# Fitting an antibody to a strand-and-loop surface of UPF0235 protein N825_01235

How does an antibody grip a surface made mostly of small side chains? This site on the UPF0235 protein N825_01235, from Rhodospirillales, spans strands, loops and helical segments rich in alanine, glycine, valine, serine and threonine. A binder must cover modest nonpolar patches while satisfying the hydroxyl and backbone groups between them.

Target sequence: MTPFKPAAGGITVAIRLTPKASRNAVGGIAAGLDAAGQPQAALKVMVTAVPEAGRANEALVKLLAKEWKVAKSSITLVAGATDRNKVLHVAGDTADLMARLNSPAPSPPIQNDPSGRSES

Starting antibody Fv: VH: QITLKESGPTLVKPTQTLTLTCTFSGFSLSAGSVLASWIRQPPGKALEWLASIFHAERKYNNPSLKSRLTVTKDTSKNQVVLTMTNMDPVDTATYYCARSLFGWSGTDALDIWGQGTLVTVSS VL: DIQMTQSPSSLSTSVGDRVTITCRASQDILSLLAWYQQKPGKAPKLLIYAADKLESGVASRFSGSGSGTDFTFTISSLQPEDVATYFCQQYVNFSWTFGQGTKLEIK

A model of the two together, with the target as the first chain:
């Protein structure tokens, strides 16, 4: 189960935000429920910002824009403005974003891997 | 009850600039989950997407018309405005505004459309 | 640009018949495809989103299937009120594109 889903003009990402944390960090994946009570994985994110006046939401967007190397304007909060459980929309090529964001950190140089496949 | 209504001129001359306004009722454009879109349909032809807007920094224009299109959003008036420059008879079409709703209960697709307004471009 | 090719362009059949309309994308659109119904002089109405999900308030005789490049829209038992033009639409990228439509009539 993944917090990342294909969506119109990009993807959506389910987020579990912890404000007032000791550091800004992107964590692992948590199990949870959406607003309709259905199973929904969420990406855990910690920000040091307080949860007031939209500061935690701004810090969330700033942190993820840096982590994902996308413009802040590409990320829009589409649900959960006042809730720890949030949904973000990330604009871009849907398949490209799914491949980049729903995968482990790309530490090695890109090359023809042992599977013999190169995909776009 | 959520409704969208297009308003503006129904007849323009070639080279003029078209300005259309879409007014949302029963739903606030200040909600972050809403994408507003403009789509047109020439008589008897396929629908063509023109532009979409989340907010001032997240706008999208059809690349084939990009330099001609401006889309803006005024949340205080609950309106989205399309401006299209250098109108030509081939731009005669019914112009629709529509919305997409994202988030937990949204479909992402164009789930609510205005009734449309026919714009005729002729000299 | 993602080309959406719809087939057939028109179809005439009888009340109670099963109707099948296909839509083919020129490249992979995952499952981000919608189906709309448009009656003369009216705005399109969303019937199906995400290839196979029924919009709220839409009759259960309408259904969709497919993923990737090949998609199918089905009316299980045609009713008189289903006379309309049907369009598919991809919404995977913001150069959103529509099929040319299928005009459905009753014999």
């Amino acid at each position: 189960m993944t917090p990342f889903k294909p969506a119109a003009g990009g993807i959506t990402v389910a987020i579990r935000l912890t404000p007032k944390a000791s550091r800004n960090a992107v964590g692992g994946i948590a199990a949870g429920l959406d607003a309709a009570g259905q199973p929904q994985a969420a990406l855990k994110v910690m920000v040091t910002a307080v949860p007031e006046a939209g500061r935690a939401n701004e810090a969330l967007v700033k942190l993820l824009a840096k982590e994902w190397k996308v413009a802040k304007s590409s990320i829009t909060l589409v649900a959960g403005a006042t809730d720890r459980n949030k949904v973000l929309h990330v604009a871009g090529d849907t398949a490209d974003l799914m491949a980049r964001l729903n995968s482990p950190a790309p530490s090695p140089p890109i090359q023809n891997d042992p599977s013999g496949r190169s995909e776009s | 009850q959520i409704t969208l209504k297009e308003s503006g001129p129904t007849l323009v001359k070639p080279t003029q600039t078209l300005t259309l306004t879409c007014t949302f009722s029963g739903f606030s454009l200040s909600a972050g989950s809403v994408l507003a879109s403009w789509i047109r349909q020439p008589p008897g032809k396929a629908l063509e997407w023109l532009a979409s807007i989340f907010h001032a920094e997240r706008k999208y224009n059809n690349p084939s018309l990009k330099s001609r299109l401006t889309v803006t959003k005024d949340t205080s008036k609950n309106q989205v405005v399309l401006t299209m420059t250098n109108m030509d008879p081939v731009d005669t079409a019914t112009y629709y505004c529509a919305r997409s709703l994202f988030g937990w209960s949204g479909t992402d697709a164009l789930d609510i459309w205005g009734q449309g307004t026919l714009v005729t471009v002729s000299s | 640009d993602i080309q959406m090719t719809q087939s057939p362009s028109s179809l005439s059949t009888s009340v109670g018949d099963r109707v099948t309309i296909t839509c083919r994308a020129s490249q992979d659109i995952l499952s981000l495809l919608a189906w709309y119904q448009q009656k003369p002089g009216k705005a399109p109405k969303l019937l199906i989103y995400a290839a196979d999900k029924l919009e709220s308030g839409v009759a259960s005789r309408f259904s969709g299937s497919g993923s990737g490049t090949d998609f199918t829209f089905t009316i299980s038992s045609l009713q008189p009120e289903d006379v309309a033009t049907y369009f598919c639409q991809q919404y995977v990228n913001f150069s959103w594109t529509f099929g040319q439509g299928t005009k459905l009539e009753i014999k």

HC and LC denote the antibody's heavy and light chains, each numbered sequentially rather than by an antibody scheme. Every structure and binding outcome here is computed, not measured. Each step mutates the parent, the best design so far, and is compared with it.

## Step 1: LC S31→E

LC S31, in CDR-L1, has no steady contact with the target. What does LC S31→E do to predicted binding?

Prediction: It greatly impairs binding. The variant cannot be placed confidently, and the contacts do not explain why. The parent stays.

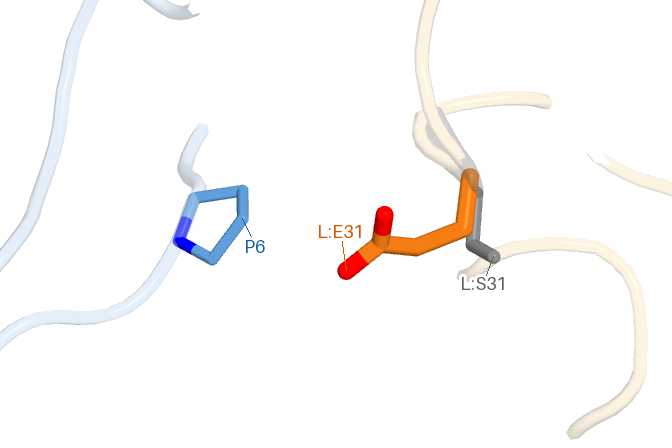
LC S31→E is shown near target P6, with the old side chain gray, the new one orange and the target blue. Throughout, dashed lines are the polar contacts of just the one model drawn; the text follows the consensus of the predictions, so the two can differ.

## Step 2: HC G32→D and HC W104→E

HC G32, in CDR-H1, grazes target T76, L77 and V78. HC W104, in CDR-H3, rests against target D34, A35, A79, N85 and V87. Is making both acidic a neutral change for modelled binding?

Prediction: No, it is detrimental. No reliable pose emerges, and this step alone cannot apportion the loss between the mutations. Neither is kept.

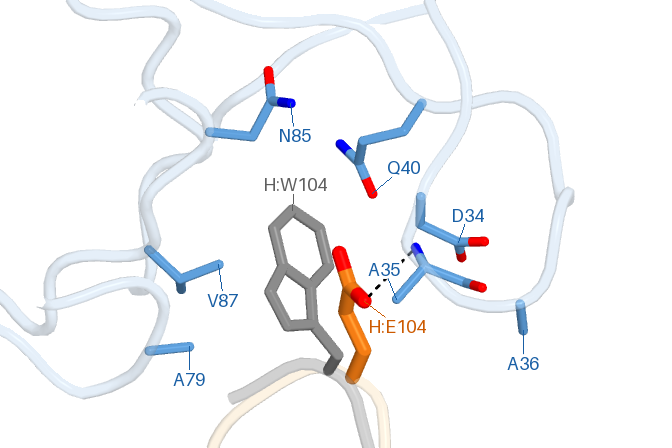
HC W104→E is shown among target D34, A35, A79, N85 and V87.

## Step 3: HC W104→E

Now only the tryptophan covering that patch, including target A35, A79 and V87, changes. Claim: the HC W104→E variant and the parent are expected to bind about equally. True or false?

Prediction: False; the variant binds far worse and is dropped. Its pose is uncertain, but a charged carboxylate is probably a poor substitute for a broad ring over nonpolar side chains. The smaller loss in step 2 hints that HC G32→D softens the damage, though no dependable structure shows how.

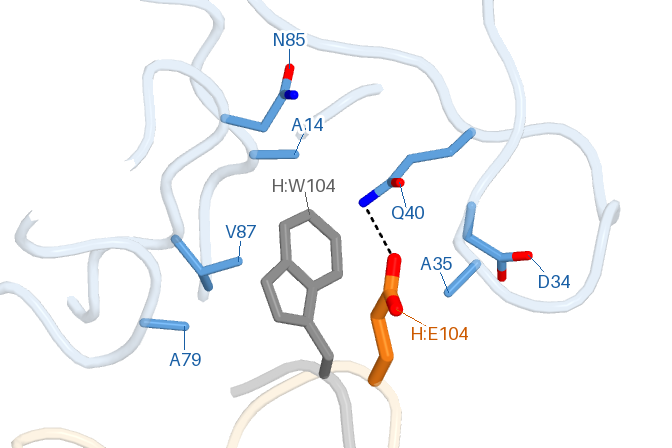
HC W104→E is shown with target A14, D34, A35, Q40, A79, N85 and V87.

## Step 4: HC S33→Q and HC Y60→G

HC S33, in CDR-H1, sits against target V78, while HC Y60, in CDR-H2, just brushes target A91. True or false: with glutamine and glycine there, the variant is predicted to bind less tightly than the parent.

Prediction: True, much less tightly, and both mutations are discarded. There is no trustworthy pose. Glutamine might crowd the target strand, or losing the tyrosine might loosen CDR-H2; the effects are not separated.

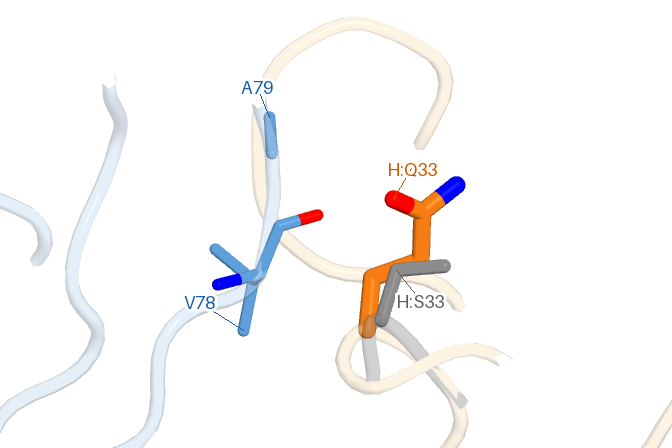
HC S33→Q is shown beside target V78 and A79, with the variant laid onto the parent's pose.

## Step 5: HC R58→E

HC R58, in CDR-H2, touches target S73, S74 and A91, and hydrogen-bonds to target T76, H89 and the S74 backbone. Is computed binding preserved, improved or reduced following HC R58→E?

Prediction: Sharply reduced, with no convincing placement on the target. Glutamate reverses the charge and cannot donate hydrogen bonds as arginine does, and either difference could account for the loss. The parent stays.

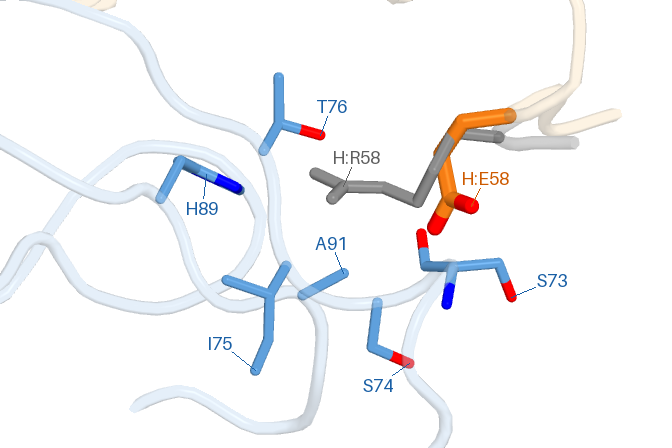
HC R58→E is overlaid on the parent's pose near target S73, S74, T76, H89 and A91.

## Step 6: HC S33→G and LC L30→M

HC S33 contacts target V78, and LC L30, in CDR-L1, leans on target P6. Does the variant with HC S33→G and LC L30→M weaken or strengthen the modelled association?

Prediction: It strengthens it and becomes the parent. HC G33 forms a backbone-to-backbone hydrogen bond with target V78, perhaps because removing the side chain allows a closer approach. Flexible LC M30 keeps target P6 and also reaches T94. Either mutation, or both, may supply the gain.

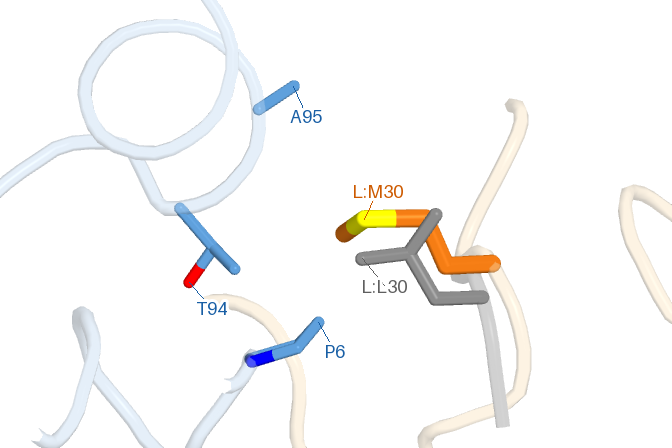
LC L30→M is shown with target P6, T94 and A95.

## Step 7: HC G103→Y and LC S95→D

HC G103, in CDR-H3, skims target V78, A79 and V87; LC S95, in CDR-L3, makes no lasting contact. What do HC G103→Y and LC S95→D together do to predicted binding?

Prediction: They impair it and are not kept. The tyrosine only grazes target K5 and V78, and the aspartate finds no partner. Some packing appears elsewhere, but hydrogen bonds from HC H55 to target T76 and from LC V92 to target G9 vanish. The interface seems to shift unfavorably, and either mutation could be responsible.

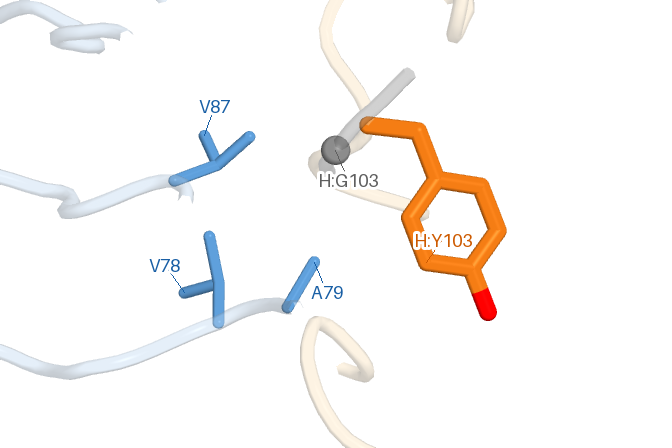
HC G103→Y is shown near target V78, A79 and V87.

## Step 8: HC A31→T

HC A31 lies in CDR-H1 without a consistent target contact. Is HC A31→T neutral as far as computed binding goes?

Prediction: Yes, about neutral. Threonine also stays clear of the target, which probably explains the tolerance, although HC D108 loses its contact with target A7. The parent keeps alanine.

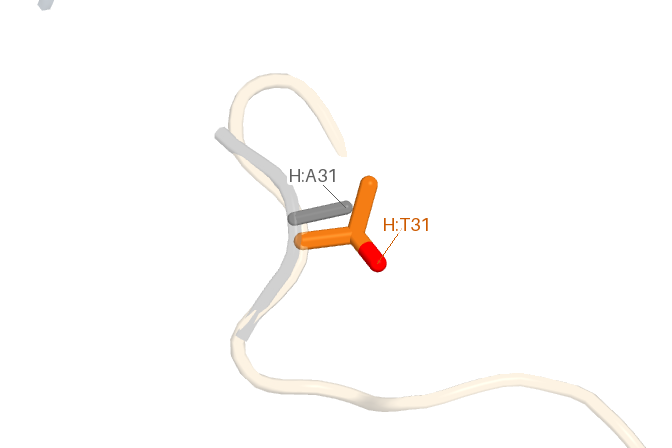
HC A31→T is shown with no target residue close enough to draw.

## Step 9: HC R58→K

In the current parent, HC R58 touches target S74 and A91 and hydrogen-bonds to target T76, H89 and the S74 backbone. Claim: the HC R58→K variant and the parent have about equal predicted affinity. True or false?

Prediction: False; the variant binds better and is carried forward. Lysine gives up those hydrogen bonds and lies along target I75 and T76. HC F54 now meets target T76, and HC Y60 meets target A91. The backbone bond to target G9 passes from LC V92 to LC Y91, while bonds from HC H55 to target T76 and LC V92 to target T94 disappear. Taken with step 5, this suggests that positive charge suits the position and a slimmer side chain lets its neighbors settle.

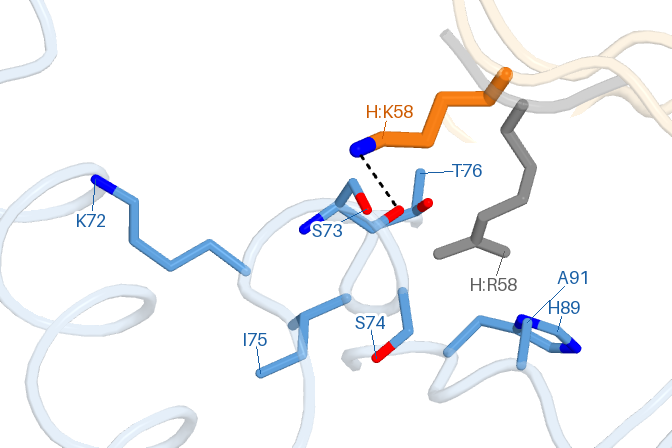
HC R58→K is shown with target K72 through T76, H89 and A91.

## Step 10: HC F54→S

HC F54, in CDR-H2, covers target T76, V78 and H89. True or false: the HC F54→S variant is expected to bind less tightly than the parent.

Prediction: True, far less tightly. No reliable complex is found. Small, polar serine presumably leaves bare the strand surface that the ring buries, so phenylalanine stays.

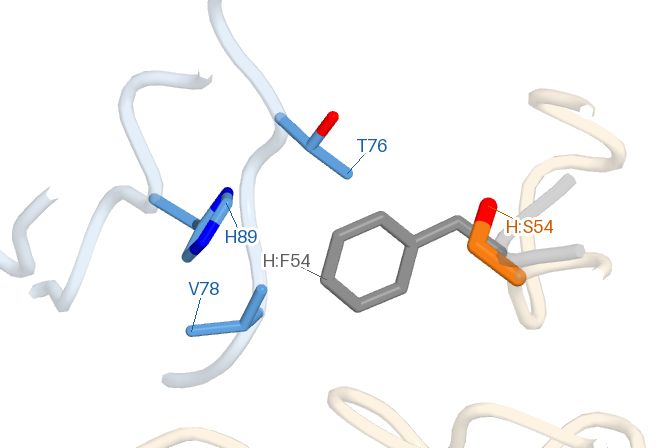
HC F54→S is shown against target T76, V78 and H89.

## Step 11: LC N93→S

LC N93, in CDR-L3, touches target D93 and hydrogen-bonds to the backbone of target T94. Is modelled binding preserved, improved or reduced following LC N93→S?

Prediction: Reduced. Serine merely brushes target G9 and is probably too short to reach asparagine's partners. HC W104 gains target Q40, but HC D108 loses its bond to the target A8 backbone and LC F94 leaves target H89. Asparagine is retained.

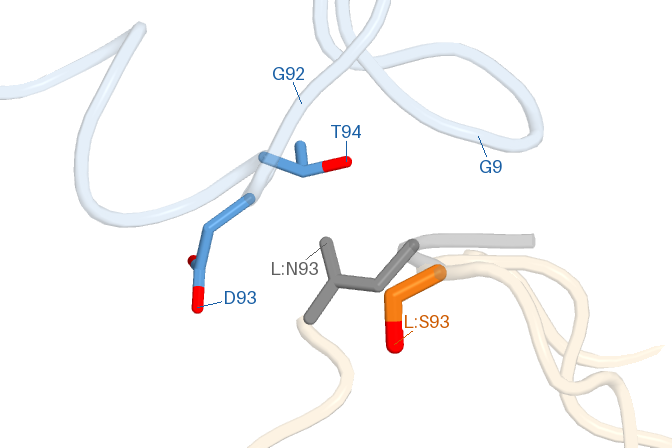
LC N93→S is shown with target G9, G92, D93 and T94.

## Step 12: LC Y91→G

LC Y91, in CDR-L3, presses against target A8 and bonds backbone to backbone with target G9. Does LC Y91→G weaken or strengthen the predicted association?

Prediction: It weakens it. The backbone bond survives but the contact with target A8 does not, suggesting that the ring contributes in its own right. Glycine may also make the loop floppier. Tyrosine stays.

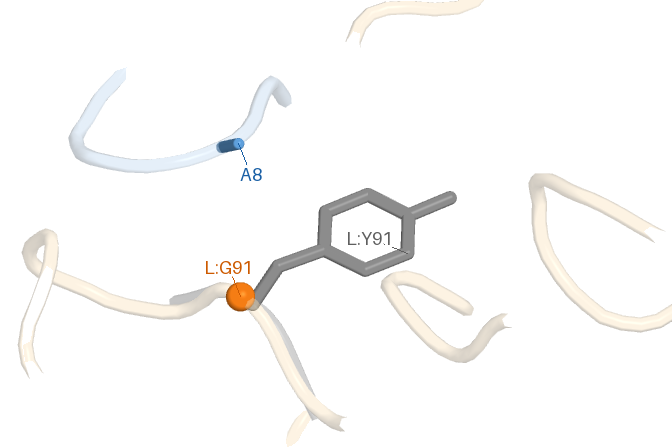
LC Y91→G is shown beside target A8.

## Step 13: LC F94→L

LC F94, also in CDR-L3, spans target G9, H89 and A91. What does LC F94→L do to computed binding?

Prediction: It impairs binding and is dropped. Leucine reaches only target G9. New hydrogen bonds from HC K58 to the target S74 backbone and from LC V92 to target T94 apparently do not compensate. The ring's reach and flat shape seem to matter beyond its hydrophobicity.

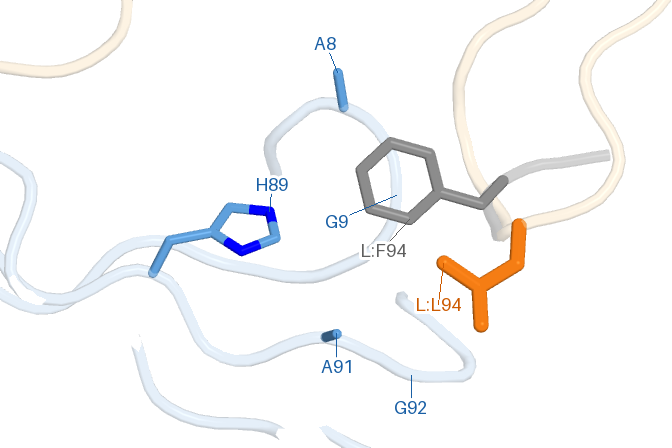
LC F94→L is shown with target A8, G9, H89, A91 and G92.

## Step 14: HC A56→D

HC A56, in CDR-H2, has no stable contact with the target. Is HC A56→D a neutral change for predicted binding?

Prediction: No, it is beneficial, and the variant becomes the parent. Aspartate settles against target T76, while neighboring HC H55 gains a hydrogen bond to the target L77 backbone and a contact with target V78. The benefit may come partly from positioning this histidine along the strand.

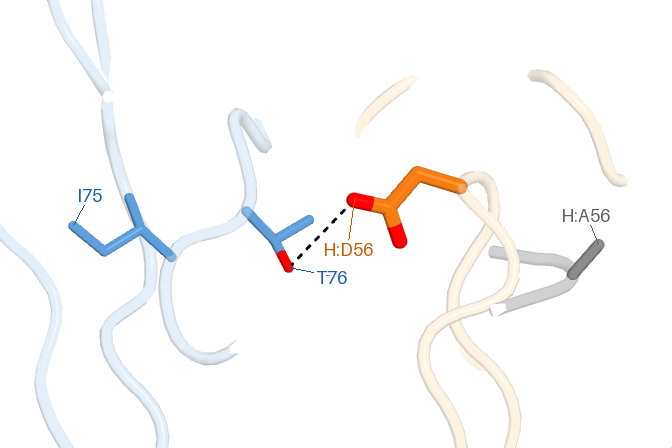
HC A56→D is shown near target I75 and T76, with the earlier binder laid onto the variant's pose.

## Step 15: HC D108→E

HC D108, in CDR-H3, touches target A7 and A8 and hydrogen-bonds to the latter's backbone. Claim: the HC D108→E variant and the parent are modelled to bind about equally. True or false?

Prediction: True, about equally. Glutamate keeps the hydrogen bond and the contact with target A7, so the carboxylate appears to serve at either length. Packing thins at target A8 and A95, while HC K58 picks up target I75. The parent keeps aspartate.

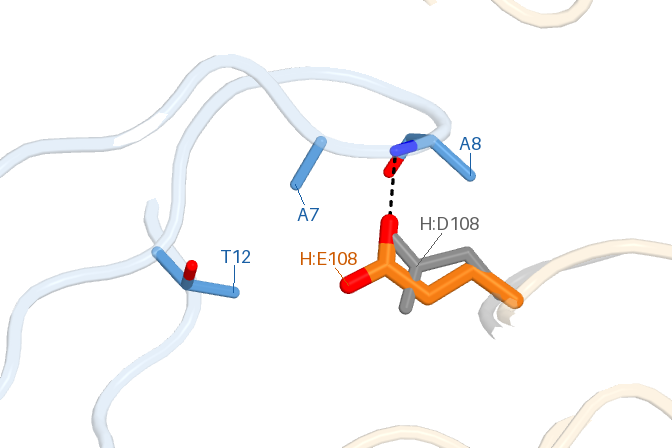
HC D108→E is shown with target A7, A8 and T12.

## Step 16: HC D56→E

HC D56 rests against target T76. True or false: the HC D56→E variant is predicted to bind less tightly than the parent.

Prediction: True, it binds less tightly. Glutamate makes no steady contact, and HC H55 loses its hold on target L77 and V78. Since alanine and glutamate both trail aspartate, the geometry of the short side chain probably matters more than charge alone. Aspartate stays.

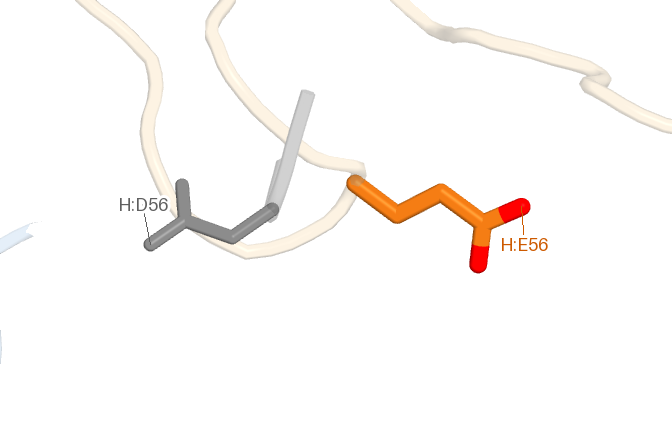
HC D56→E is shown with the parent laid onto the variant's pose and no target residue near enough to draw.

## The resulting design

The best design comes from step 14 and carries HC S33→G, HC A56→D, HC R58→K and LC L30→M. It is predicted to bind far better than the starting antibody, and its interface is modelled with confidence.

Final sequence: VH: QITLKESGPTLVKPTQTLTLTCTFSGFSLSAGGVLASWIRQPPGKALEWLASIFHDEKKYNNPSLKSRLTVTKDTSKNQVVLTMTNMDPVDTATYYCARSLFGWSGTDALDIWGQGTLVTVSS VL: DIQMTQSPSSLSTSVGDRVTITCRASQDIMSLLAWYQQKPGKAPKLLIYAADKLESGVASRFSGSGSGTDFTFTISSLQPEDVATYFCQQYVNFSWTFGQGTKLEIK

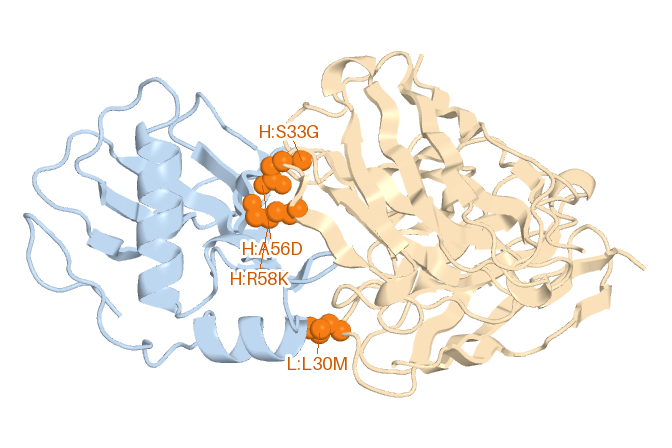
The whole final complex shows the target in pale blue and the antibody in pale orange, with side chains that differ from the start as orange spheres.

## What this target wants from a binder

The predictions favor aromatic cover: HC W104 over target A79 and V87, HC F54 over target T76 and H89, LC Y91 against target A8, and LC F94 across target G9, H89 and A91.

They also favor polar groups placed to meet the target's backbone. These include LC N93 at target T94, either acid at HC 108 for target A8, and HC H55 at target L77, apparently helped by aspartate at HC 56. Lysine is preferred at HC 58 and bonds to the target I75 backbone in the final model. Glycine at HC 33 and methionine at LC 30 are supported only as a pair.

The predictions argue against shrinking the aromatic residues, shortening LC N93, lengthening HC D56, or placing glutamate at HC 58, HC 104 or LC 31. Even a position with no steady contact can shift modelled binding in either direction.